# Nanobody substitutions against a Corallococcus DUF4440 protein

The target is a DUF4440 domain-containing protein from Corallococcus: MASVDTDRQQLTALLEQYRRGFESLDVARLQALWDREYPQLLYVPQERARPIRGWVGISQYYDALRTHLERGSRMSLEDMALDVMGEVAFAFFTYHFEGERVDGAGTFTNDGRVSFVFHRKAGEWRAIHYHESAPGSR

The starting nanobody, numbered sequentially along its chain, is: QVQLVESGGGLVQAGGSLRLSCAASGSDLGLYRNGWYRQAPGKQRELVAAINPGGRIKYADSVKGRFTLSRDNAKNTVYLQMNSLKPEDTAVYYCNVEMRFVYWGQGTQVTVSS

In silico complex, binder last:
């Protein structure tokens, strides 16, 4: 059985995979985070009026990156909290995302607050739930 | 899905006016930066006007004083009032919104004849 330290290392690597996936617009890298077979998959992006349920919807959401994002992305994660509770793990973080606008008139930016839930399946951690909100005003 | 639909384009004489609309569905525009861009034949797409979540508006120098951007949060719609139109304003006008992704509308043609 994996130790809590080993679990934290694996989960930290998954969060880095998330960051790099958005930074490089790597759809396959983002899709690989997920347990595609989990029946109660849920994805709540900050900009959608309704949650996305099930793998087809999540996969399509990530596929849309190539048609909707500006190029030249940078992604950073901050305020990391990671809690391993047996076969389930919870991560929280905030992110800052930057891209170049097509008109060359500066940086497109987006910030978010994320709760990410993973479960252990066959010795590997996989995502099963994602919730994102826009930051409050300051 | 987040969708943007532009309307209000058309043919107008120089000196005339048009009002463009960008109606959004699937998300709340007021939380994000909304922009109008235009692209004339053979040219790069350029910013015309943008409104930030806090309501601050920026205009391209070429349209200042002639164009007015507004947002109606209740209708989830952004408007571009274009007055004193010139032939050089002829272009396809696109709206966008900068959310988790950047979403674009299909564009609406504005043609200003002399």
């Amino acid at each position: 059985m994996a130790s809590v330290d080993t679990d934290r290392q694996q989960l930290t690597a998954l969060l880095e995979q998330y960051r790099r996936g958005f930074e490089s617009l790597d759809v396959a890298r983002l899709q690989a985070l997920w347990d595609r077979e989990y029946p109660q998959l849920l994805y709540v992006p900050q900009e959608r009026a309704r949650p996305i349920r099930g793998w087809v919807g999540i996969s399509q959401y990530y596929d849309a990156l190539r048609t909707h994002l500006e190029r030249g992305s940078r992604m950073s994660l901050e305020d990391m909290a990671l809690d391993v509770m047996g076969e389930v793990a919870f991560a929280f973080f905030t992110y800052h995302f930057e891209g170049e606008r097509v008109d060359g008139a500066g940086t497109f930016t987006n910030d978010g607050r994320v709760s990410f839930v993973f479960h252990r399946k066959a010795g590997e951690w996989r995502a099963i739930h994602y919730h994102e909100s826009a930051p409050g005003s300051r | 899905q987040v969708q943007l639909v532009e309307s209000g384009g058309g043919l107008v004489q120089a000196g005339g006016s048009l009002r463009l609309s960008c109606a959004a569905s699937g998300s709340d525009l007021g939380l994000y930066r909304n922009g109008w861009y235009r692209q004339a034949p053979g040219k790069q797409r350029e910013l015309v006007a943008a409104i930030n979540p806090g309501g601050r508006i920026k205009y391209a120098d070429s349209v200042k004083g002639r164009f007015t951007l507004s947002r109606d949060n209740a209708k989830n719609t952004v408007y571009l009032q274009m007055n004193s139109l010139k032939p050089e304003d002829t272009a396809v006008y696109y709206c966008n919104v900068e959310m988790r992704f950047v979403y674009w509308g299909q564009g609406t043609q504005v043609t200003v004849s002399s």

All structures and binding outcomes here are computer predictions rather than measurements.

## The loops around the target's Glu47

The first round makes E98Y and M99D in the binder's CDR3, where Glu98 forms a salt bridge with target Arg101 and Met99 rests on target Glu47. Would a colleague be right to expect poorer binding?

Yes, predicted binding is far weaker, with no reliable pose. Losing the salt bridge or setting an acid beside Glu47 could each be responsible.

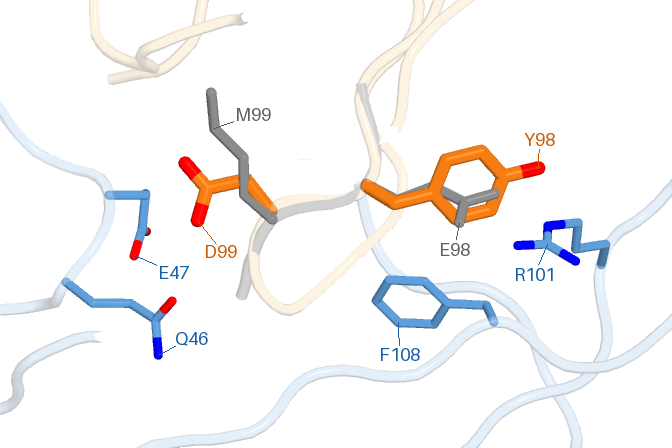
E98Y and M99D laid onto the earlier pose near target Glu47 and Arg101, with old side chains gray, new ones orange and target residues blue. The close-ups each come from a single predicted structure, whose polar contacts are dashed; the text goes by what most predictions agree on, which may be fewer bonds.

Next come E98D and V102D. Binder Glu98 pairs with target Arg101, while binder Val102 lies against target Glu70 and Phe108. Do these substitutions affect binding at all?

They weaken it greatly in the prediction, leaving no trustworthy pose. A carboxylate probably sits badly between an acid and an aromatic ring, though the shortened residue 98 may contribute.

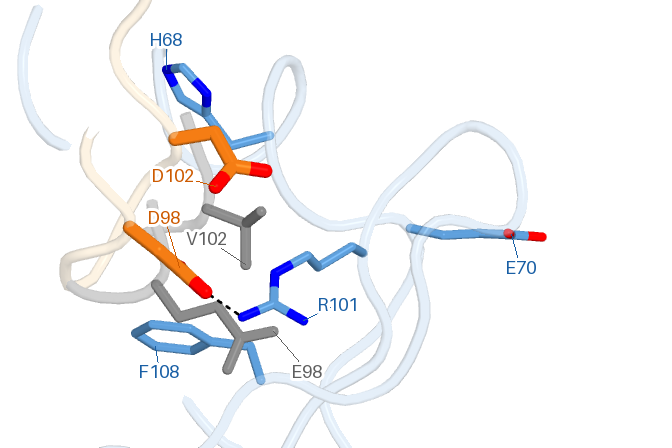
E98D and V102D with target His68, Glu70, Arg101 and Phe108.

In CDR1, Ser27 hydrogen-bonds to the target's Glu47 backbone, and Tyr32 to its Gln46. True or false: with S27D and Y32F, the nanobody binds less well?

True, it is predicted to bind far less well, and its placement is uncertain. Target Glu47 may repel the new aspartate, but this cannot be separated from removing the tyrosine hydroxyl.

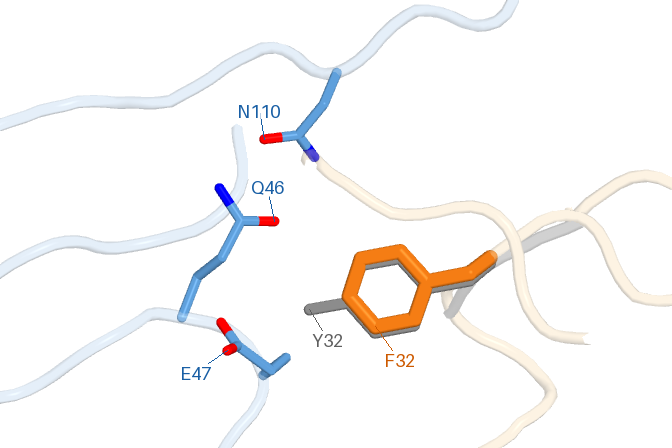
Y32F laid onto the earlier pose beside target Gln46, Glu47 and Asn110.

The binder's Tyr103 hydrogen-bonds to target Glu47 and leans on target His68. What is the net effect of Y103G?

A large predicted loss, with no dependable pose. Glycine gives up both hydroxyl and ring, and probably loosens CDR3 too.

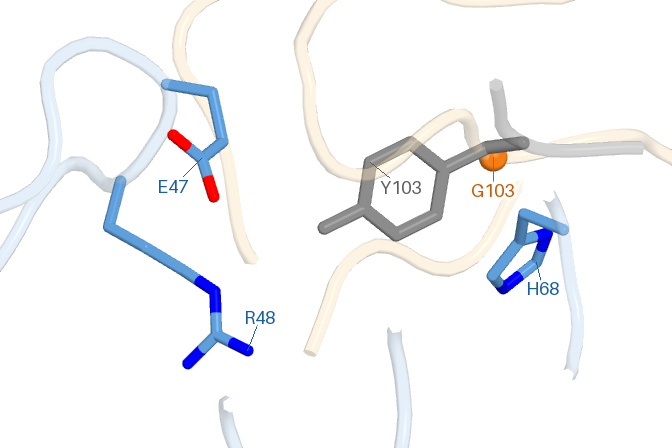
Y103G with target Glu47, Arg48 and His68.

Binder Tyr32 hydrogen-bonds to target Gln46 and, like binder Met99, touches target Glu47. With Y32W and M99A, would you expect a stronger or weaker binder?

Stronger, by prediction, so this becomes the working design, on which further substitutions are made. Trp32 covers the target's Gln46, Glu47 and Ala134 without the old hydrogen bonds. Ala99 still touches Glu47, and its backbone bonds to target Asn110. Framework Tyr37 gains a hydrogen bond to target Arg101, while those to target Tyr18, Arg48 and His68 disappear. A broader ring and a smaller neighbor may seat the loops better, but neither earns the credit alone.

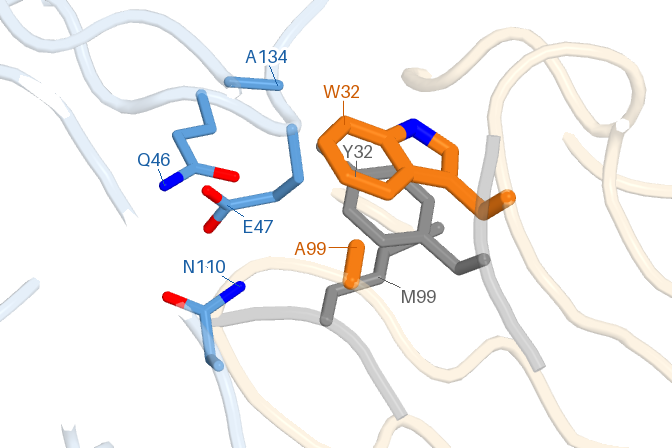
Y32W and M99A with target Gln46, Glu47, Asn110 and Ala134.

## The middle of CDR3

Binder Arg100 forms a salt bridge with target Glu132 and a hydrogen bond with target Tyr95. Binder Phe101 nestles among the target's Phe22, Tyr61, Leu65, His68 and Leu69. Is a colleague justified in thinking R100I with F101W binds more poorly?

Yes, the computed loss is large, and no convincing pose emerges. Isoleucine cannot make those polar bonds, and tryptophan may crowd the pocket.

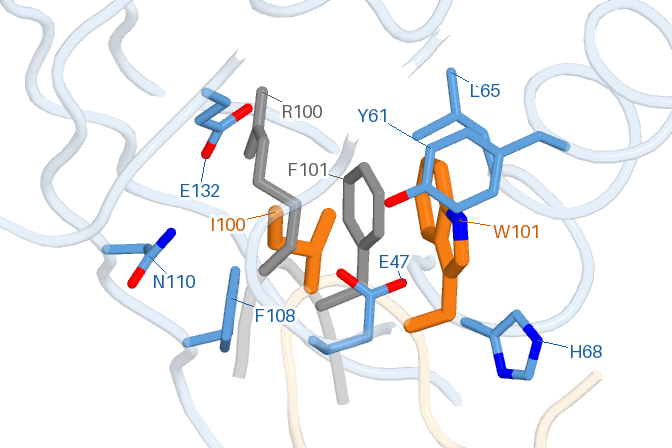
R100I and F101W with target Tyr61, Leu65, His68 and Glu132.

Does R100K alone do anything, given that it keeps the positive charge facing target Glu132?

It sharply weakens predicted binding, with no reliable pose. Charge is apparently not enough, perhaps because lysine places its hydrogen-bond donors differently.

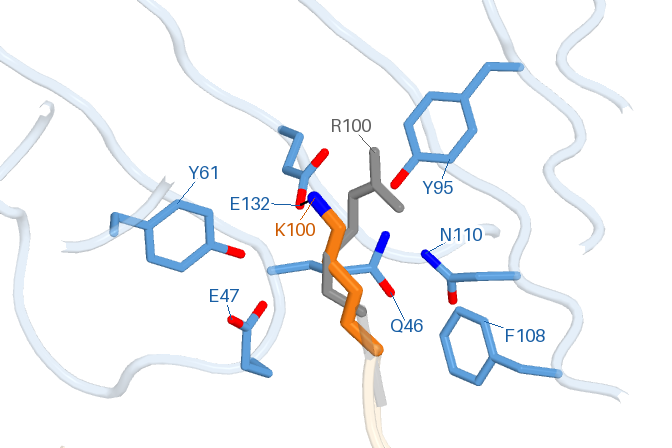
R100K with target Glu47, Tyr95 and Glu132.

Now A99S joins R100D, replacing the alanine against target Glu47 and the arginine paired with target Glu132. True or false: this falls short of the working design?

True, and by a wide predicted margin. Ser99 adds a hydrogen bond to Glu47, but Asp100 sits near both target glutamates, and binder Phe101 slips off target Phe22 and Tyr61. Repulsion between acids is the likely cause, though the serine is not tested separately.

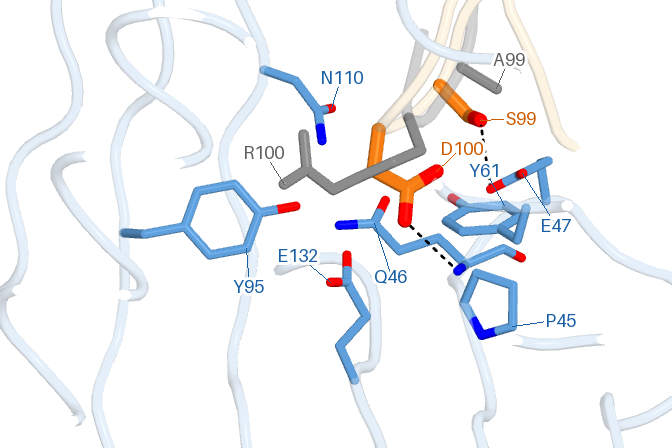
A99S and R100D with target Gln46, Glu47, Tyr95 and Glu132.

What is the net effect of R100S, which also replaces the arginine bonded to target Tyr95 and Glu132?

A predicted gain, and the working design adopts it. Ser100 hydrogen-bonds to target Glu132 and the Gln46 backbone, and its own backbone bonds to Glu47. Binder Tyr103 and Trp104 gain hydrogen bonds to target Arg48 and His68, respectively. A small neutral donor seems to suit this acidic spot, so well-placed hydrogen bonds may matter more than charge.

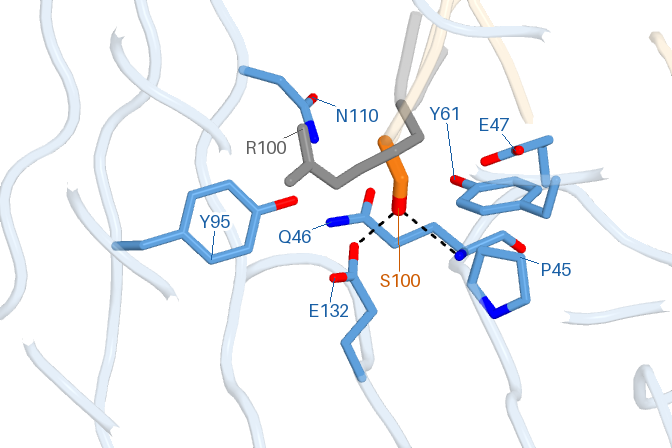
R100S with target Gln46, Glu47, Tyr95 and Glu132.

Binder Gly26 bonds backbone to backbone with target Ala49, and binder Phe101 now touches the target's Tyr61, Ala64, Leu65, His68 and Leu69. Would G26P with F101L bind more strongly or more weakly?

Much more weakly, as modelled. Pro26, which has no backbone NH, makes no lasting contact, and Leu101 keeps only Tyr61 and Leu65. Either the missing backbone bond or the underfilled pocket could explain it.

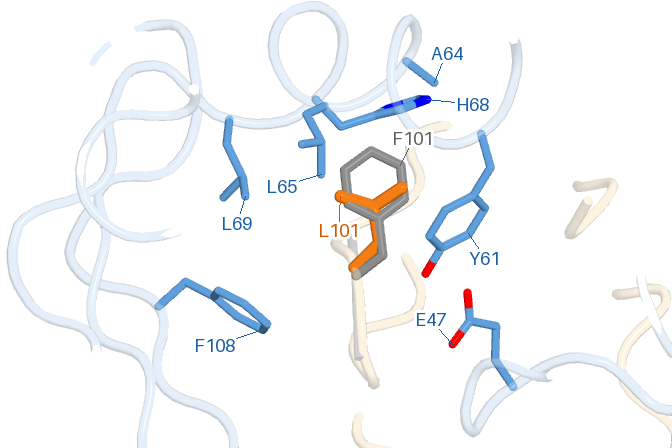
F101L with target Tyr61, Ala64, Leu65, His68 and Leu69.

## CDR3 and the neighboring loops

This round combines W32Y, E98D and S100R. The outgoing tryptophan covers target Gln46 and Glu47, the glutamate pairs with target Arg101, and the serine bonds to target Glu132. Would you agree with a colleague who expects weaker binding?

The prediction agrees: binding is far weaker and the pose uncertain. Two substitutions restore starting residues, casting suspicion on the shorter Asp98, though it is not isolated.

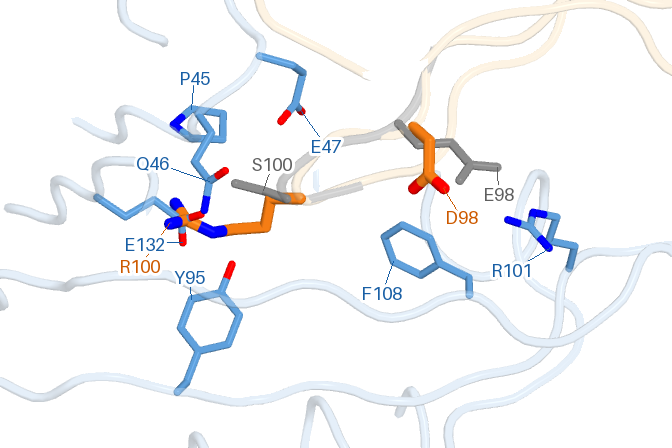
S100R and E98D laid onto the earlier pose near target Tyr95, Arg101, Phe108 and Glu132.

The binder's Val102 now rests on target Leu69 and Phe108. Does V102S make any difference?

Yes, a large predicted loss, with no credible pose. These greasy neighbors probably need a nonpolar partner.

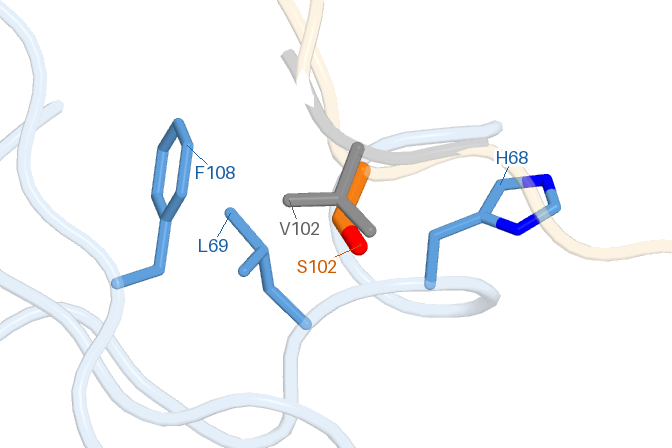
V102S laid onto the earlier pose beside target His68, Leu69 and Phe108.

Consider G54D, S100R and V102P together. Gly54 in CDR2 has no steady target contact, Ser100 bonds to target Glu132, and Val102 touches target Leu69 and Phe108. True or false: binding suffers?

False, predicted binding improves, and all three enter the working design. Arg100 regains its bonds to target Tyr95 and Glu132, and binder Phe101 returns to target Phe22. Pro102 fits against the target's His68, Leu69, Arg101 and Phe108, while Asp54 makes no lasting contact. Proline may stiffen the loop in a shape that suits arginine, but the individual contributions are unknown.

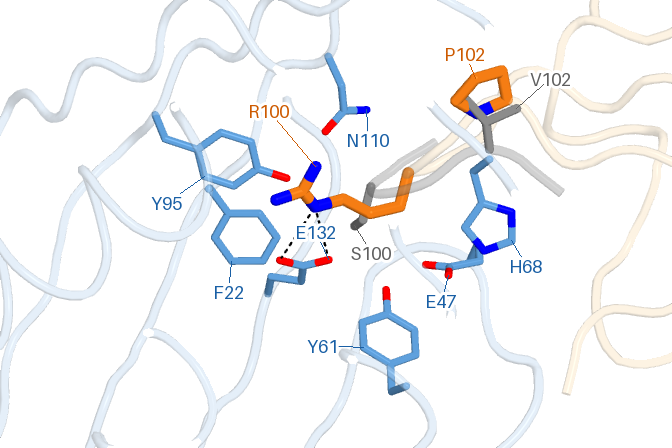
S100R and V102P with target Phe22, His68, Tyr95 and Glu132.

Binder Arg33 has no steady target contact, Phe101 fills the pocket by target Leu65, and Pro102 meets target Phe108. What is the net effect of R33Q, F101D and P102I?

A large predicted loss, without a reliable pose. Burying aspartate in a hydrophobic pocket is the likeliest of the possible causes.

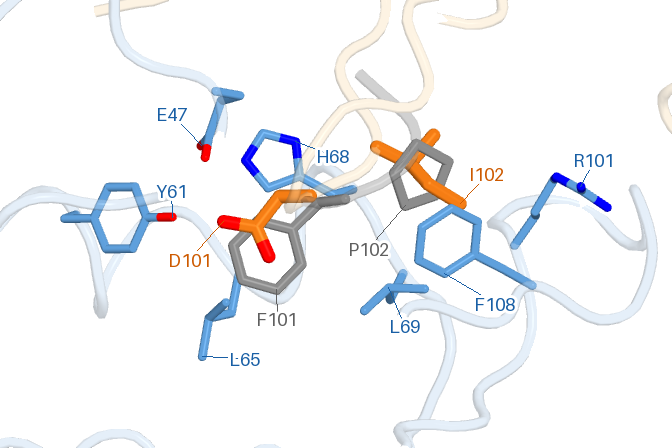
F101D and P102I laid onto the earlier pose among target Tyr61, Leu65, Leu69 and Phe108.

Binder Trp32 lies on target Gln46 and Glu47, and binder Glu98 meets target Arg101 and Phe108. Do W32Y and E98D give a stronger or weaker binder?

Weaker, by prediction. Tyr32 recovers its hydrogen bonds to Gln46 and Asp98 keeps the salt bridge, yet framework Trp104 leaves target His68 and framework Gln39 leaves target Asp103. The shorter acid or smaller ring may shift the whole nanobody.

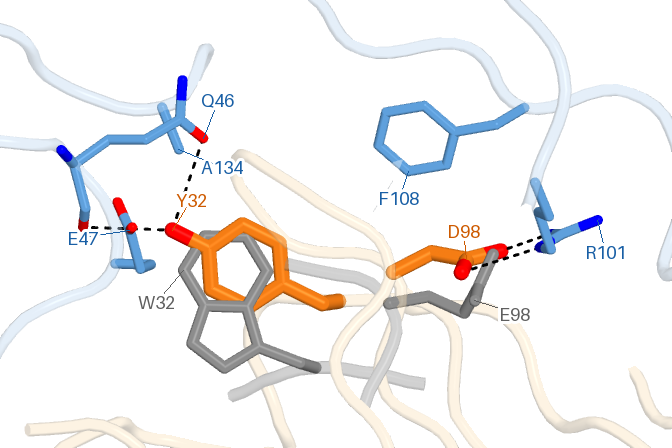
W32Y and E98D with target Gln46, Glu47, Arg101 and Phe108.

Now E98D, again altering the partner of target Arg101 and Phe108, accompanies G30S and N34S at CDR1 positions without steady target contact. Is a colleague right to expect poorer binding?

Yes, far poorer in the prediction. Neither serine makes lasting contact. Asp98 keeps the salt bridge but loses Phe108, and binder Tyr37 loses its hydrogen bond to Arg101. Glutamate's reach may matter, although the serines could also disturb CDR1.

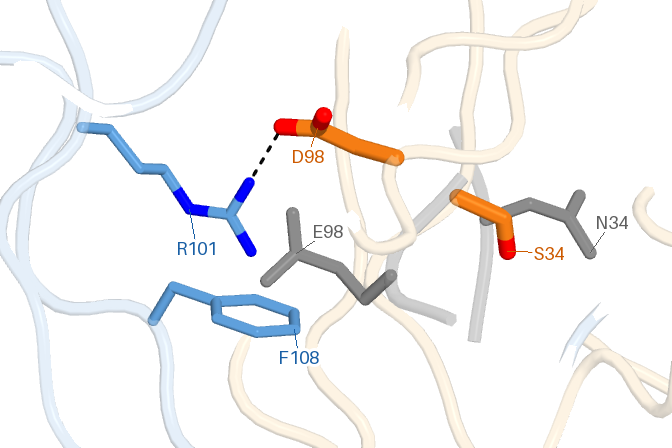
E98D and N34S with target Arg101 and Phe108.

Binder Ser27 bonds to the target's Glu47 backbone, Arg33 has no steady partner, and Phe101 occupies the hydrophobic pocket. Do S27R, R33L and F101I change binding?

They greatly weaken predicted binding, leaving the pose unresolved. Isoleucine may fill the pocket less well than a flat ring, though the CDR1 substitutions cloud the cause.

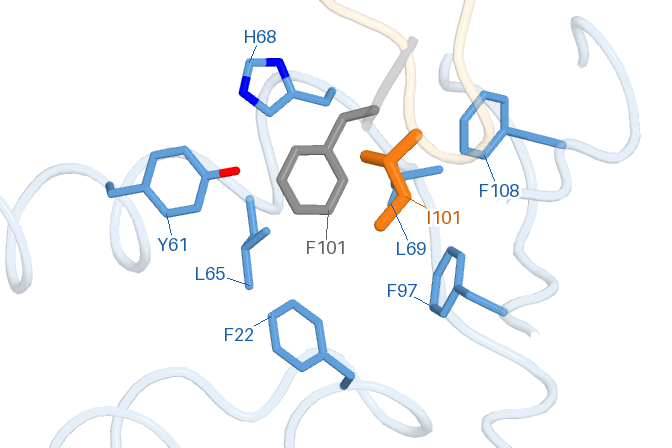
F101I laid onto the earlier pose among target Phe22, Tyr61, Leu65 and Leu69.

## The whole interface

The best design carries Y32W, G54D, M99A and V102P, and is predicted to bind far better than the start, with a well-defined interface: QVQLVESGGGLVQAGGSLRLSCAASGSDLGLWRNGWYRQAPGKQRELVAAINPDGRIKYADSVKGRFTLSRDNAKNTVYLQMNSLKPEDTAVYYCNVEARFPYWGQGTQVTVSS

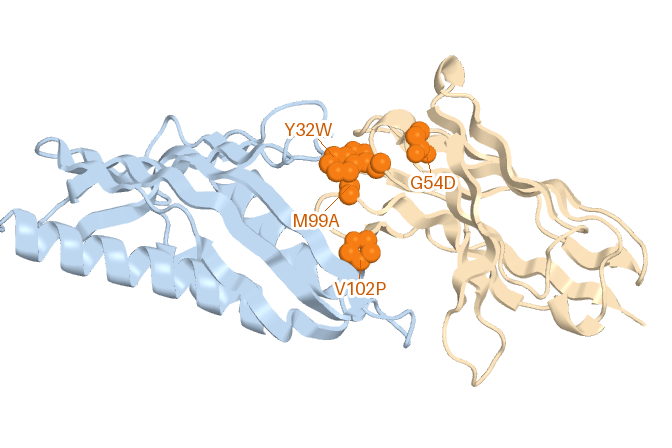
The final complex, with the target pale blue, the binder pale orange and side chains that differ from the start as orange spheres.

The predictions favor an interface carried by CDR3. They prefer the binder's Glu98 against target Arg101, a small Ala99, and arginine or serine at 100 to bond with target Glu132. Binder Phe101 suits the pocket around target Tyr61 and Leu65, proline or valine at 102 suits target Phe108, and Tyr103 reaches target Glu47. Binder Gly26, Ser27 and Trp32 hold the target's loop from Gln46 to Ala49, while framework Tyr37, Arg45 and Trp104 grip the loop from its Arg101 to Ala105.

On the binder, the predictions most directly disfavor lysine at 100, serine at 102 and glycine at 103. Less certainly, since these come only in combinations, they argue against shortening Glu98, replacing Phe101, and putting acids near the target's glutamates or hydrophobic pocket.